The target was a carbonic anhydrase from Dialister. Its binding site comprised the N-terminal helix, the following loop and nearby charged residues, and was met by a 63-residue, two-helix minibinder. All structures and binding outcomes were computational predictions rather than experimental measurements.

Target sequence: MHTSEIVLQTLKEGNAAYVKSGAFAGDISSEKRLALTAGQSPRAVVITCADSRVIPEVIFSCGLGELFTIRIAGNVIDSHQLGSIEYAVSHLKTPLVVILGHTGCGAVQATLHGEADGHIRYIVDTIRKAIGEEKDPRAACHRNVLCAGKEIRAAFSAEEDPLLREEQVACAVYDIETGKVEWLDEDD

Starting binder sequence: DSKEEEIALDLDLIQLRAQSAKNVVQRIKDSPEDAEKDATAVLELFKMIQSSAKRIEKALEEM

Predicted starting complex, target first:
């Protein structure tokens, strides 16, 4: 989709601006807030970790109403995330879906260390299935993101007339040290 | 997507980035201690506007 490629390019440019300036450039004015009472039209869904250091709007230089943001520890996907993605794609006509992991993810670390107590077990079990026997933290982060991207495509891109074409789903990893987003190829 | 839809998206982005640039320029006036970082942010917003304008020009030439 050409529209999804334009949106993806603008996210890349927004990340470059964030890294280069170190300043937030998104429109969060009261005027923008008031304008959005009539409704929203986000250009991208971003599914990412709930980690307090990972704020998609800041990372991509987006203001109010530009992103449909889904945050959950370990950027894992279950029926609630799939329902949220479907709502944005089918009802809001959002042209791009981004699954965004990050370096230094506590949920990935907990999985690698074998810790799984209480309700956290639901997150750890999901990540464990995604990463298999991988022990390297960076490789585990990448596998977890790619697995989530595969699940999104399986849910929405597999049909003859799909809600999302495969190119409308992008996988990425945010580096908490450099501020840069690395975009992953599905062939990796 | 039609060329009209692509152009409409980039026009919306230009409008959005221009408003963001105005907000950041006002921030420089209100809080000049961060002016260097904010000026860099305005420059990057302008580059995003230029990118959208180039895509619009290309789309119009292909119509």
């Amino acid at each position: 989709m050409h529209t999804s490629e334009i949106v993806l390019q603008t996210l890349k440019e927004g990340n470059a601006a964030y890294v280069k300036s170190g300043a937030f450039a998104g429109d969060i004015s009261s005027e923008k807030r008031l304008a959005l009472t009539a409704g929203q039209s986000p250009r991208a869904v971003v599914i990412t970790c709930a980690d307090s250091r990972v704020i998609p709007e800041v990372i991509f230089s987006c203001g109010l109403g530009e992103l449909f943001t889904i945050r959950i520890a370990g950027n894992v996907i279950d029926s609630h995330q799939l329902g949220s993605i479907e709502y944005a794609v089918s009802h809001l006509k959002t042209p791009l879906v981004v699954i965004l992991g990050h370096t230094g993810c506590g949920a990935v670390q907990a999985t690698l260390h074998g810790e799984a107590d209480g309700h956290i077990r639901y997150i750890v079990d999901t990540i464990r299935k995604a990463i298999g026997e991988e022990k390297d933290p960076r490789a585990a982060c990448h596998r977890n993101v790619l697995c989530a991207g595969k699940e999104i495509r399986a849910a929405f891109s597999a049909e003859e007339d799909p809600l999302l074409r495969e190119e409308q789903v992008a996988c990425a990893v945010y580096d908490i040290e450099t501020g840069k987003v690395e975009w992953l190829d599905e062939d990796d | 997507d039609s060329k009209e839809e692509e152009i409409a998206l980039d026009l919306d982005l230009i409008q959005l980035r221009a408003q963001s640039a105005k907000n950041v320029v006002q921030r420089i006036k209100d809080s000049p201690e961060d002016a260097e970082k904010d000026a860099t942010a305005v420059l990057e917003l302008f580059k995003m506007i230029q990118s959208s304008a180039k895509r619009i020009e290309k789309a119009l030439e292909e119509m």

All mutations were made in the binder, each trial building on the running best.

## Trial 1

Asp10 was changed to Asn and Glu44 to Met. Asp10 had grazed target Ile6, while Glu44 had packed on target Ala17 and formed a salt bridge with target Lys20. Scoring the pair suggested better binding, and it became the running best. Asn10 remained peripheral, whereas Met44 lay against target Ala16, Ala17 and Lys20. Nonpolar packing may have outweighed the lost salt bridge, although neither mutation was tested alone.

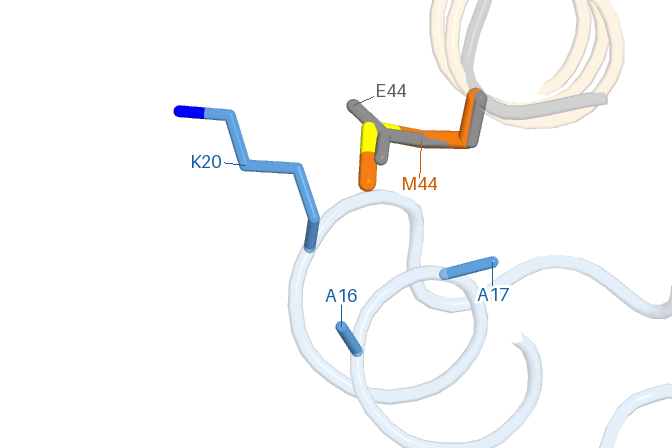
Glu44 to Met beside target Ala16, Ala17 and Lys20, with the old side chain gray, the new one orange and target residues blue. Each close-up shows one of several predicted models, with close polar atoms joined by dashes; only those that persist from model to model count as bonds in the text.

## Trial 2

Leu9, which packed on target Thr3 and Ile6, became Ala, and Leu13, which packed on target Thr10 and Arg43, became Phe. The binder's predicted hold was weaker. Phe13 additionally reached target Ile6 and Val7, but Ala9 made only slight contact, and binder Arg55 left target Ile6. Shortening residue 9 may have cost more than the ring supplied.

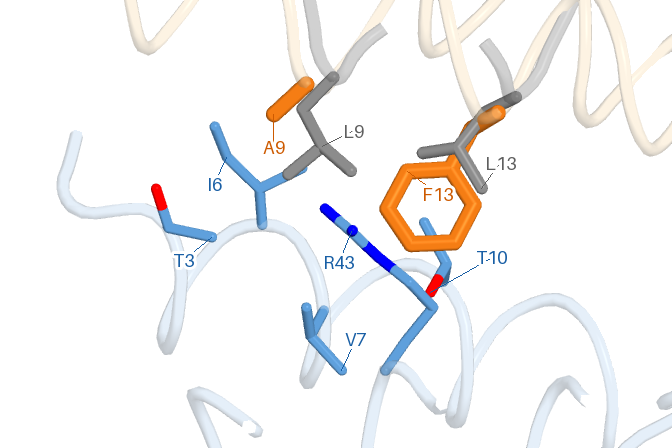
Leu9 to Ala and Leu13 to Phe, with target Thr3, Ile6, Val7, Thr10 and Arg43.

## Trial 3

Ser20, lightly touching target Ala25, Gly26 and Asp27, became Thr. On its own, this mutation appeared roughly neutral for predicted binding and was not retained. Thr20 packed more closely on the same loop, apparently to little benefit.

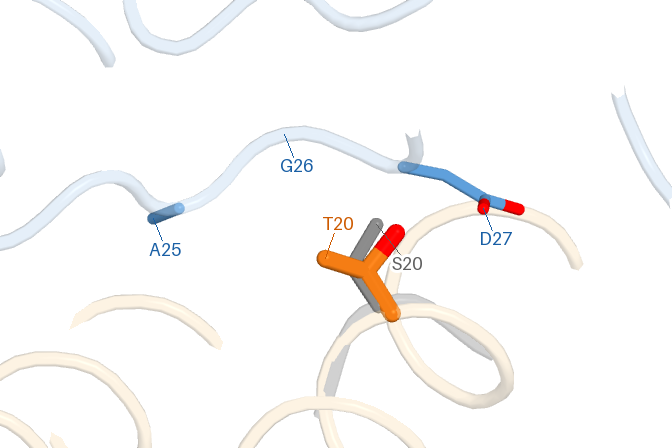
Ser20 to Thr beside target Ala25, Gly26 and Asp27.

## Trial 4

Glu6, which hydrogen-bonded to the backbone of target Met1 and packed on target Ile6, became Trp. The variant was predicted to bind less strongly than the running best. Trp6 packed on both residues but lost the hydrogen bond, for which its bulk probably did not compensate.

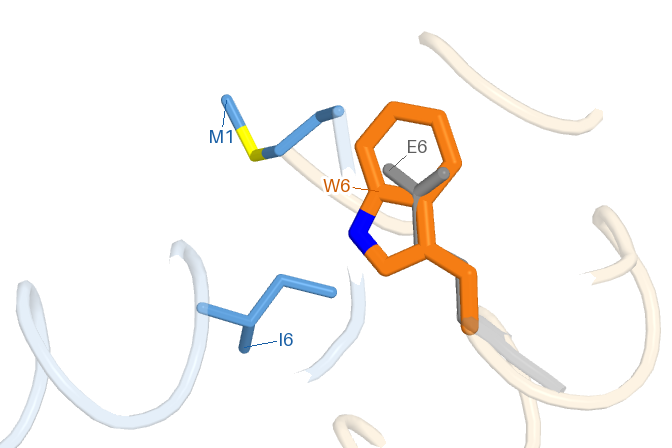
Glu6 to Trp beside target Met1 and Ile6.

## Trial 5

Asn10, at the edge of target Ile6, became His, and Ser51, hydrogen-bonded to target Glu13, became Lys. The pair was computed to be strongly unfavorable for binding. His10 packed on target Ile6 and Lys51 formed a salt bridge with target Glu13, but binder Met44 lost target Ala16 and binder Arg55 lost target Ile6. The larger side chains may have displaced the binder's second helix.

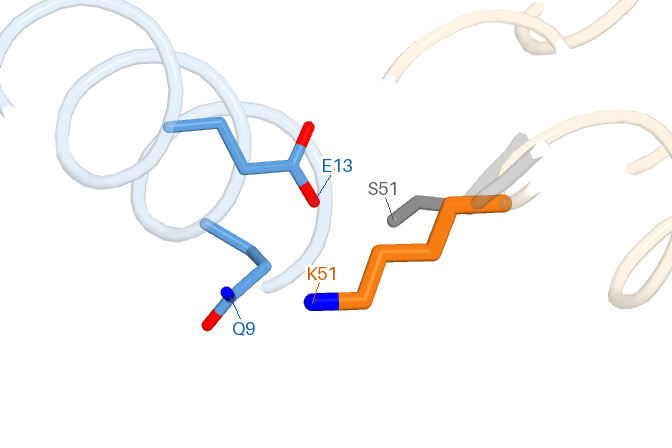
Ser51 to Lys beside target Gln9 and Glu13.

## Trial 6

Val24, which brushed target Phe24 and Ala25, became Ile, and Leu45, which packed on target Ala25, became Asn. Scoring suggested much poorer binding. Ile24 remained marginal, and Asn45 hydrogen-bonded to the backbone of target Ala25. Binder Arg27 lost its hydrogen bond to the backbone of target Phe24, and binder Thr40 left target Lys20 and Ser21. The new polar contact probably came with a poorer fit around the loop.

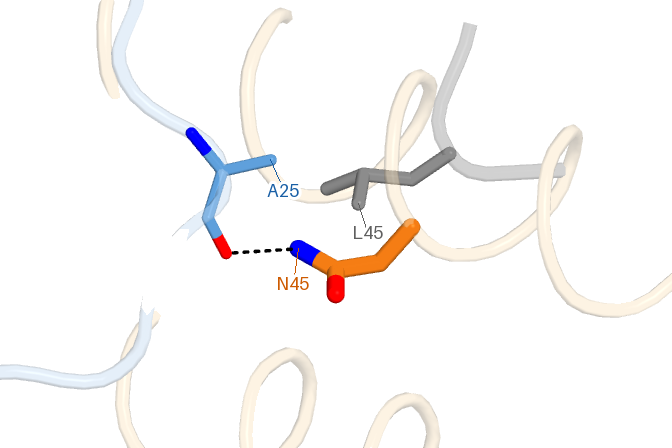
Leu45 to Asn beside target Ala25.

## Trial 7

Leu9, resting on target Thr3 and Ile6, became Ile, and Ser51, the hydrogen-bond partner of target Glu13, became Pro. The modelled hold on the target was far weaker. Ile9 kept only target Ile6, Pro51 scarcely reached target Glu13, and binder Leu13 left target Thr10. Proline lacks a hydroxyl and tends to distort helices, making it a plausible but unproven cause.

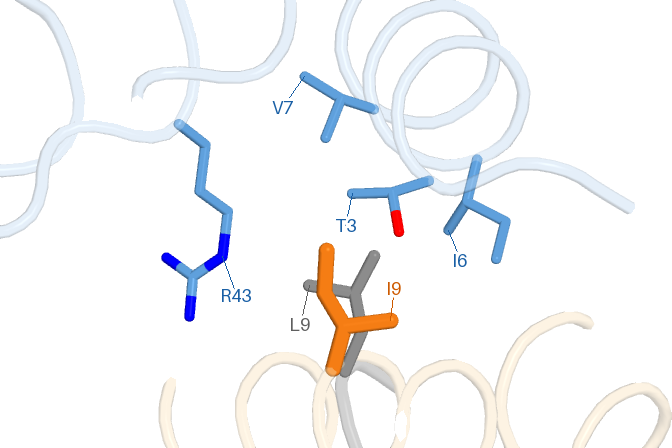
Leu9 to Ile, with target Thr3, Ile6, Val7 and Arg43.

## Trial 8

Leu16, packed on target Glu66, became Tyr, and Met44, packed on target Ala16, Ala17 and Lys20, became Arg. Together they appeared to disfavor predicted binding strongly. Tyr16 hydrogen-bonded to the backbone of target Asp27, Gly63 and Leu64, while Arg44 kept the same neighbors but placed a positive charge near target Lys20. Binder Arg17 approached target Arg43, and binder Leu13 left target Thr10. Repulsion and lost packing may have outweighed the new bonds.

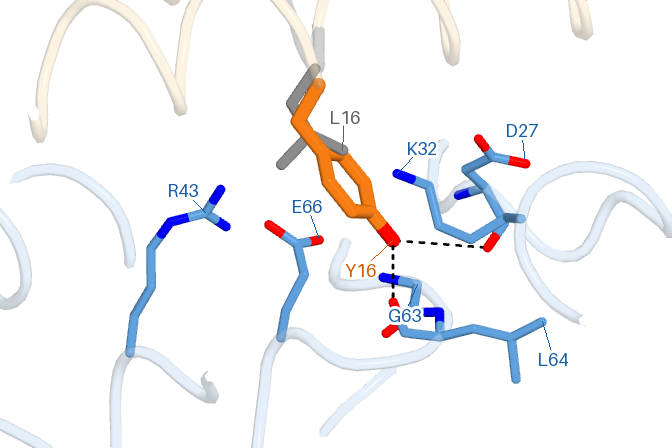
Leu16 to Tyr, with target Asp27, Lys32, Arg43, Gly63, Leu64 and Glu66.

## Trial 9

Leu9 and Asp38 both became Ser. Leu9 had packed on target Thr3 and Ile6, and Asp38 had skimmed target Ala23. The variant was predicted to bind far less strongly than the running best. It could not be placed reliably on the target, so its contacts were unknown. Losing nonpolar bulk at position 9 may have contributed, consistent with trial 2.

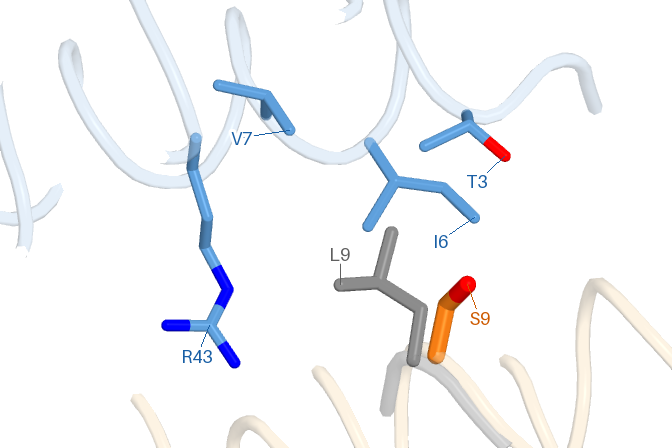
Leu9 to Ser, with target Thr3, Ile6, Val7 and Arg43.

## Trial 10

Lys37 became Leu and Ala41 became Met. Both had lightly contacted target Ser21 and Ala23, and Lys37 also target Gly22. The combination was highly unfavorable for predicted binding. No dependable binding arrangement emerged, leaving no contacts to explain the result, although Met may have been too large for the space.

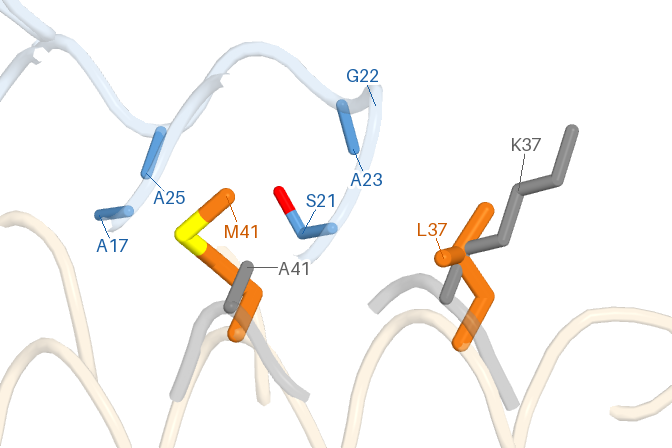
Lys37 to Leu and Ala41 to Met, with target Ala17, Ser21, Gly22, Ala23 and Ala25.

## Trial 11

Leu9, on target Thr3 and Ile6, became Phe, and Ser20, bordering target Ala25, Gly26 and Asp27, became Asp. Scoring suggested essentially unchanged binding, and neither mutation was kept. Phe9 extended its packing to target Val7 and Arg43, but Asp20 sat near the like charges of target Asp27 and Glu66. Binder Glu6 and Leu13 also lost some packing, so gains and losses may have cancelled.

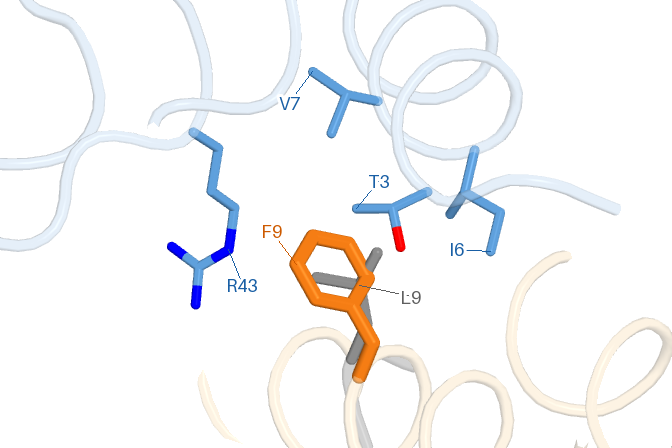
Leu9 to Phe, with target Thr3, Ile6, Val7 and Arg43.

## Trial 12

Lys29, which had no persistent target contact, became Met. The predicted hold was stronger, and this variant became the running best. Met29 also made no lasting contact, so the interface did not explain the gain.

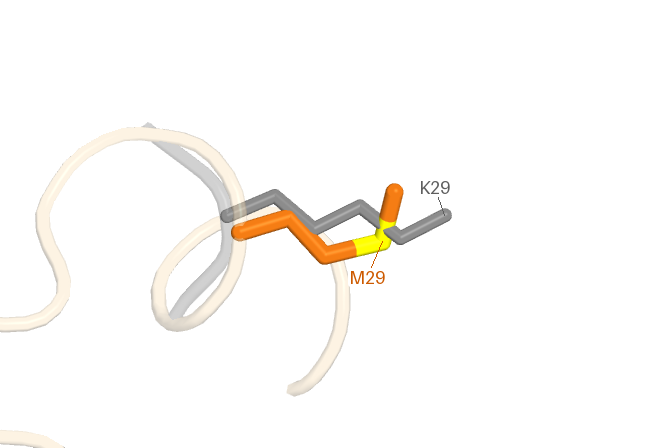
Lys29 to Met, with no target residue close enough to be drawn.

## Trial 13

Leu13, on target Thr10 and Arg43, became Phe, and Leu16, on target Glu66, became Ile. Together they appeared to favor predicted binding, and both were carried forward. Phe13 added packing on target Ile6 and Val7, Ile16 only grazed target Lys32 and Glu66, and binder Asp12 gained a salt bridge with target Arg43. Unlike in trial 2, Leu9 was present, suggesting that the ring helped alongside it, though a contribution from Ile16 could not be excluded.

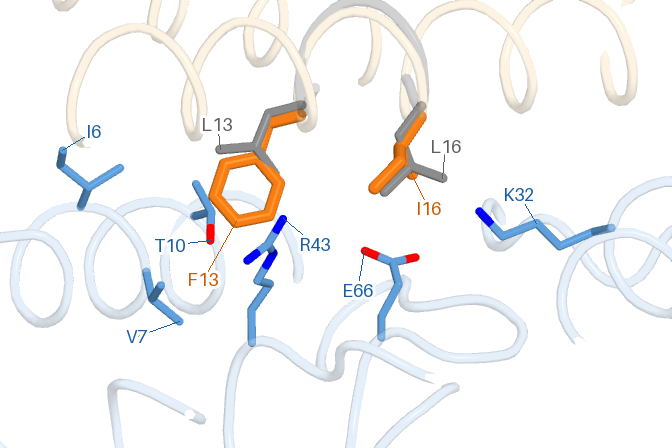
Leu13 to Phe and Leu16 to Ile, with target Ile6, Val7, Thr10, Lys32, Arg43 and Glu66.

## Trial 14

Lys3, in slight contact with target Met1, became Tyr, and Thr40, packed on target Lys20 and Ser21, became Ile. The variant was predicted to bind about as strongly as the running best and was not retained. Tyr3 made no stable contact and Ile40 kept the same partners, so the interface probably changed little.

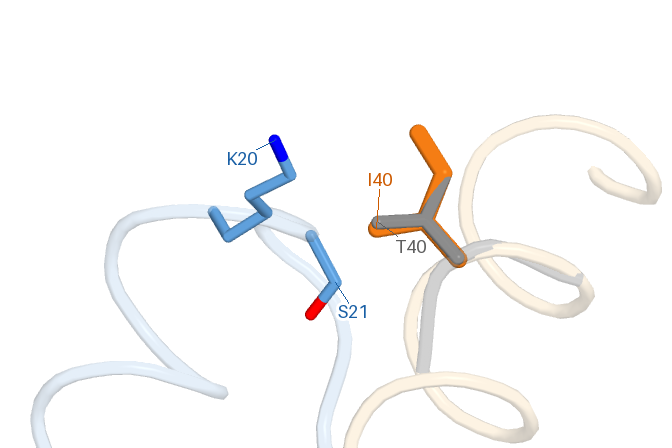
Thr40 to Ile beside target Lys20 and Ser21.

## Trial 15

Val24, just touching target Phe24 and Ala25, became Phe. The mutation was strongly unfavorable for predicted binding. The ring packed on target Ala23, Phe24 and Ala25, but binder Arg27 lost its hydrogen bond to the backbone of target Phe24. The same loss had accompanied Ile in trial 6, suggesting that extra bulk here disturbed the fit against the loop.

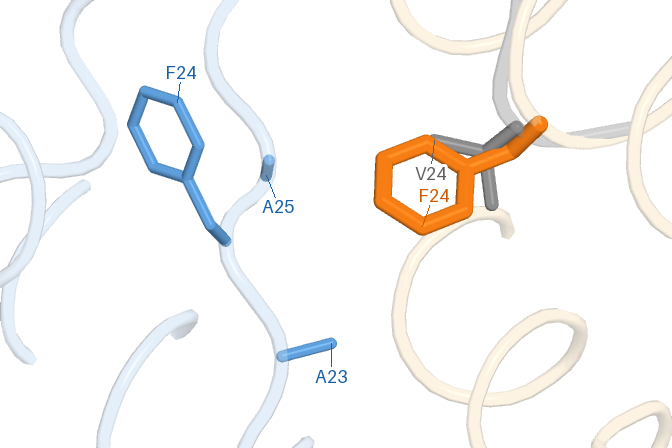
Binder Val24 to Phe beside target Ala23, Phe24 and Ala25.

## Final design and target preferences

The best design came from trial 13 and carried Asp10 to Asn, Leu13 to Phe, Leu16 to Ile, Lys29 to Met and Glu44 to Met. It was predicted to bind far better than the starting design, with a confidently modelled interface.

Final binder sequence: DSKEEEIALNLDFIQIRAQSAKNVVQRIMDSPEDAEKDATAVLMLFKMIQSSAKRIEKALEEM

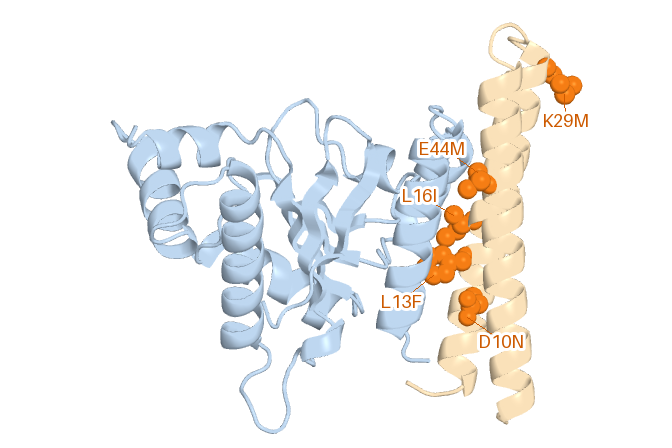
The final complex, with the target pale blue, the binder pale orange and side chains that differ from the start as orange spheres.

The predictions favored nonpolar coverage of the target's N-terminal helix. Binder Leu9 and Phe13 covered the patch formed by target Thr3, Ile6, Val7 and Thr10, while binder Met44 and Met48 lay farther along, between target Glu13 and Lys20. At the adjoining loop, binder Leu45 packed on target Ala25.

Polar side chains completed the preferred interface. Binder Asp1, Asp12 and Arg17 paired with target Arg165, Arg43 and Glu66, respectively, and binder Ser51 and Arg55 engaged target Glu13. Binder Ser20, Asn23 and Arg27 hydrogen-bonded to the target loop.

The predictions argued most directly against Trp at binder position 6 and Phe at 24. Evidence from paired mutations also cautioned against small residues at 9, Tyr at 16, Met at 41, Arg at 44, Asn at 45, and Lys or Pro at 51. New contacts were generally not favored when they displaced existing packing or backbone hydrogen bonds.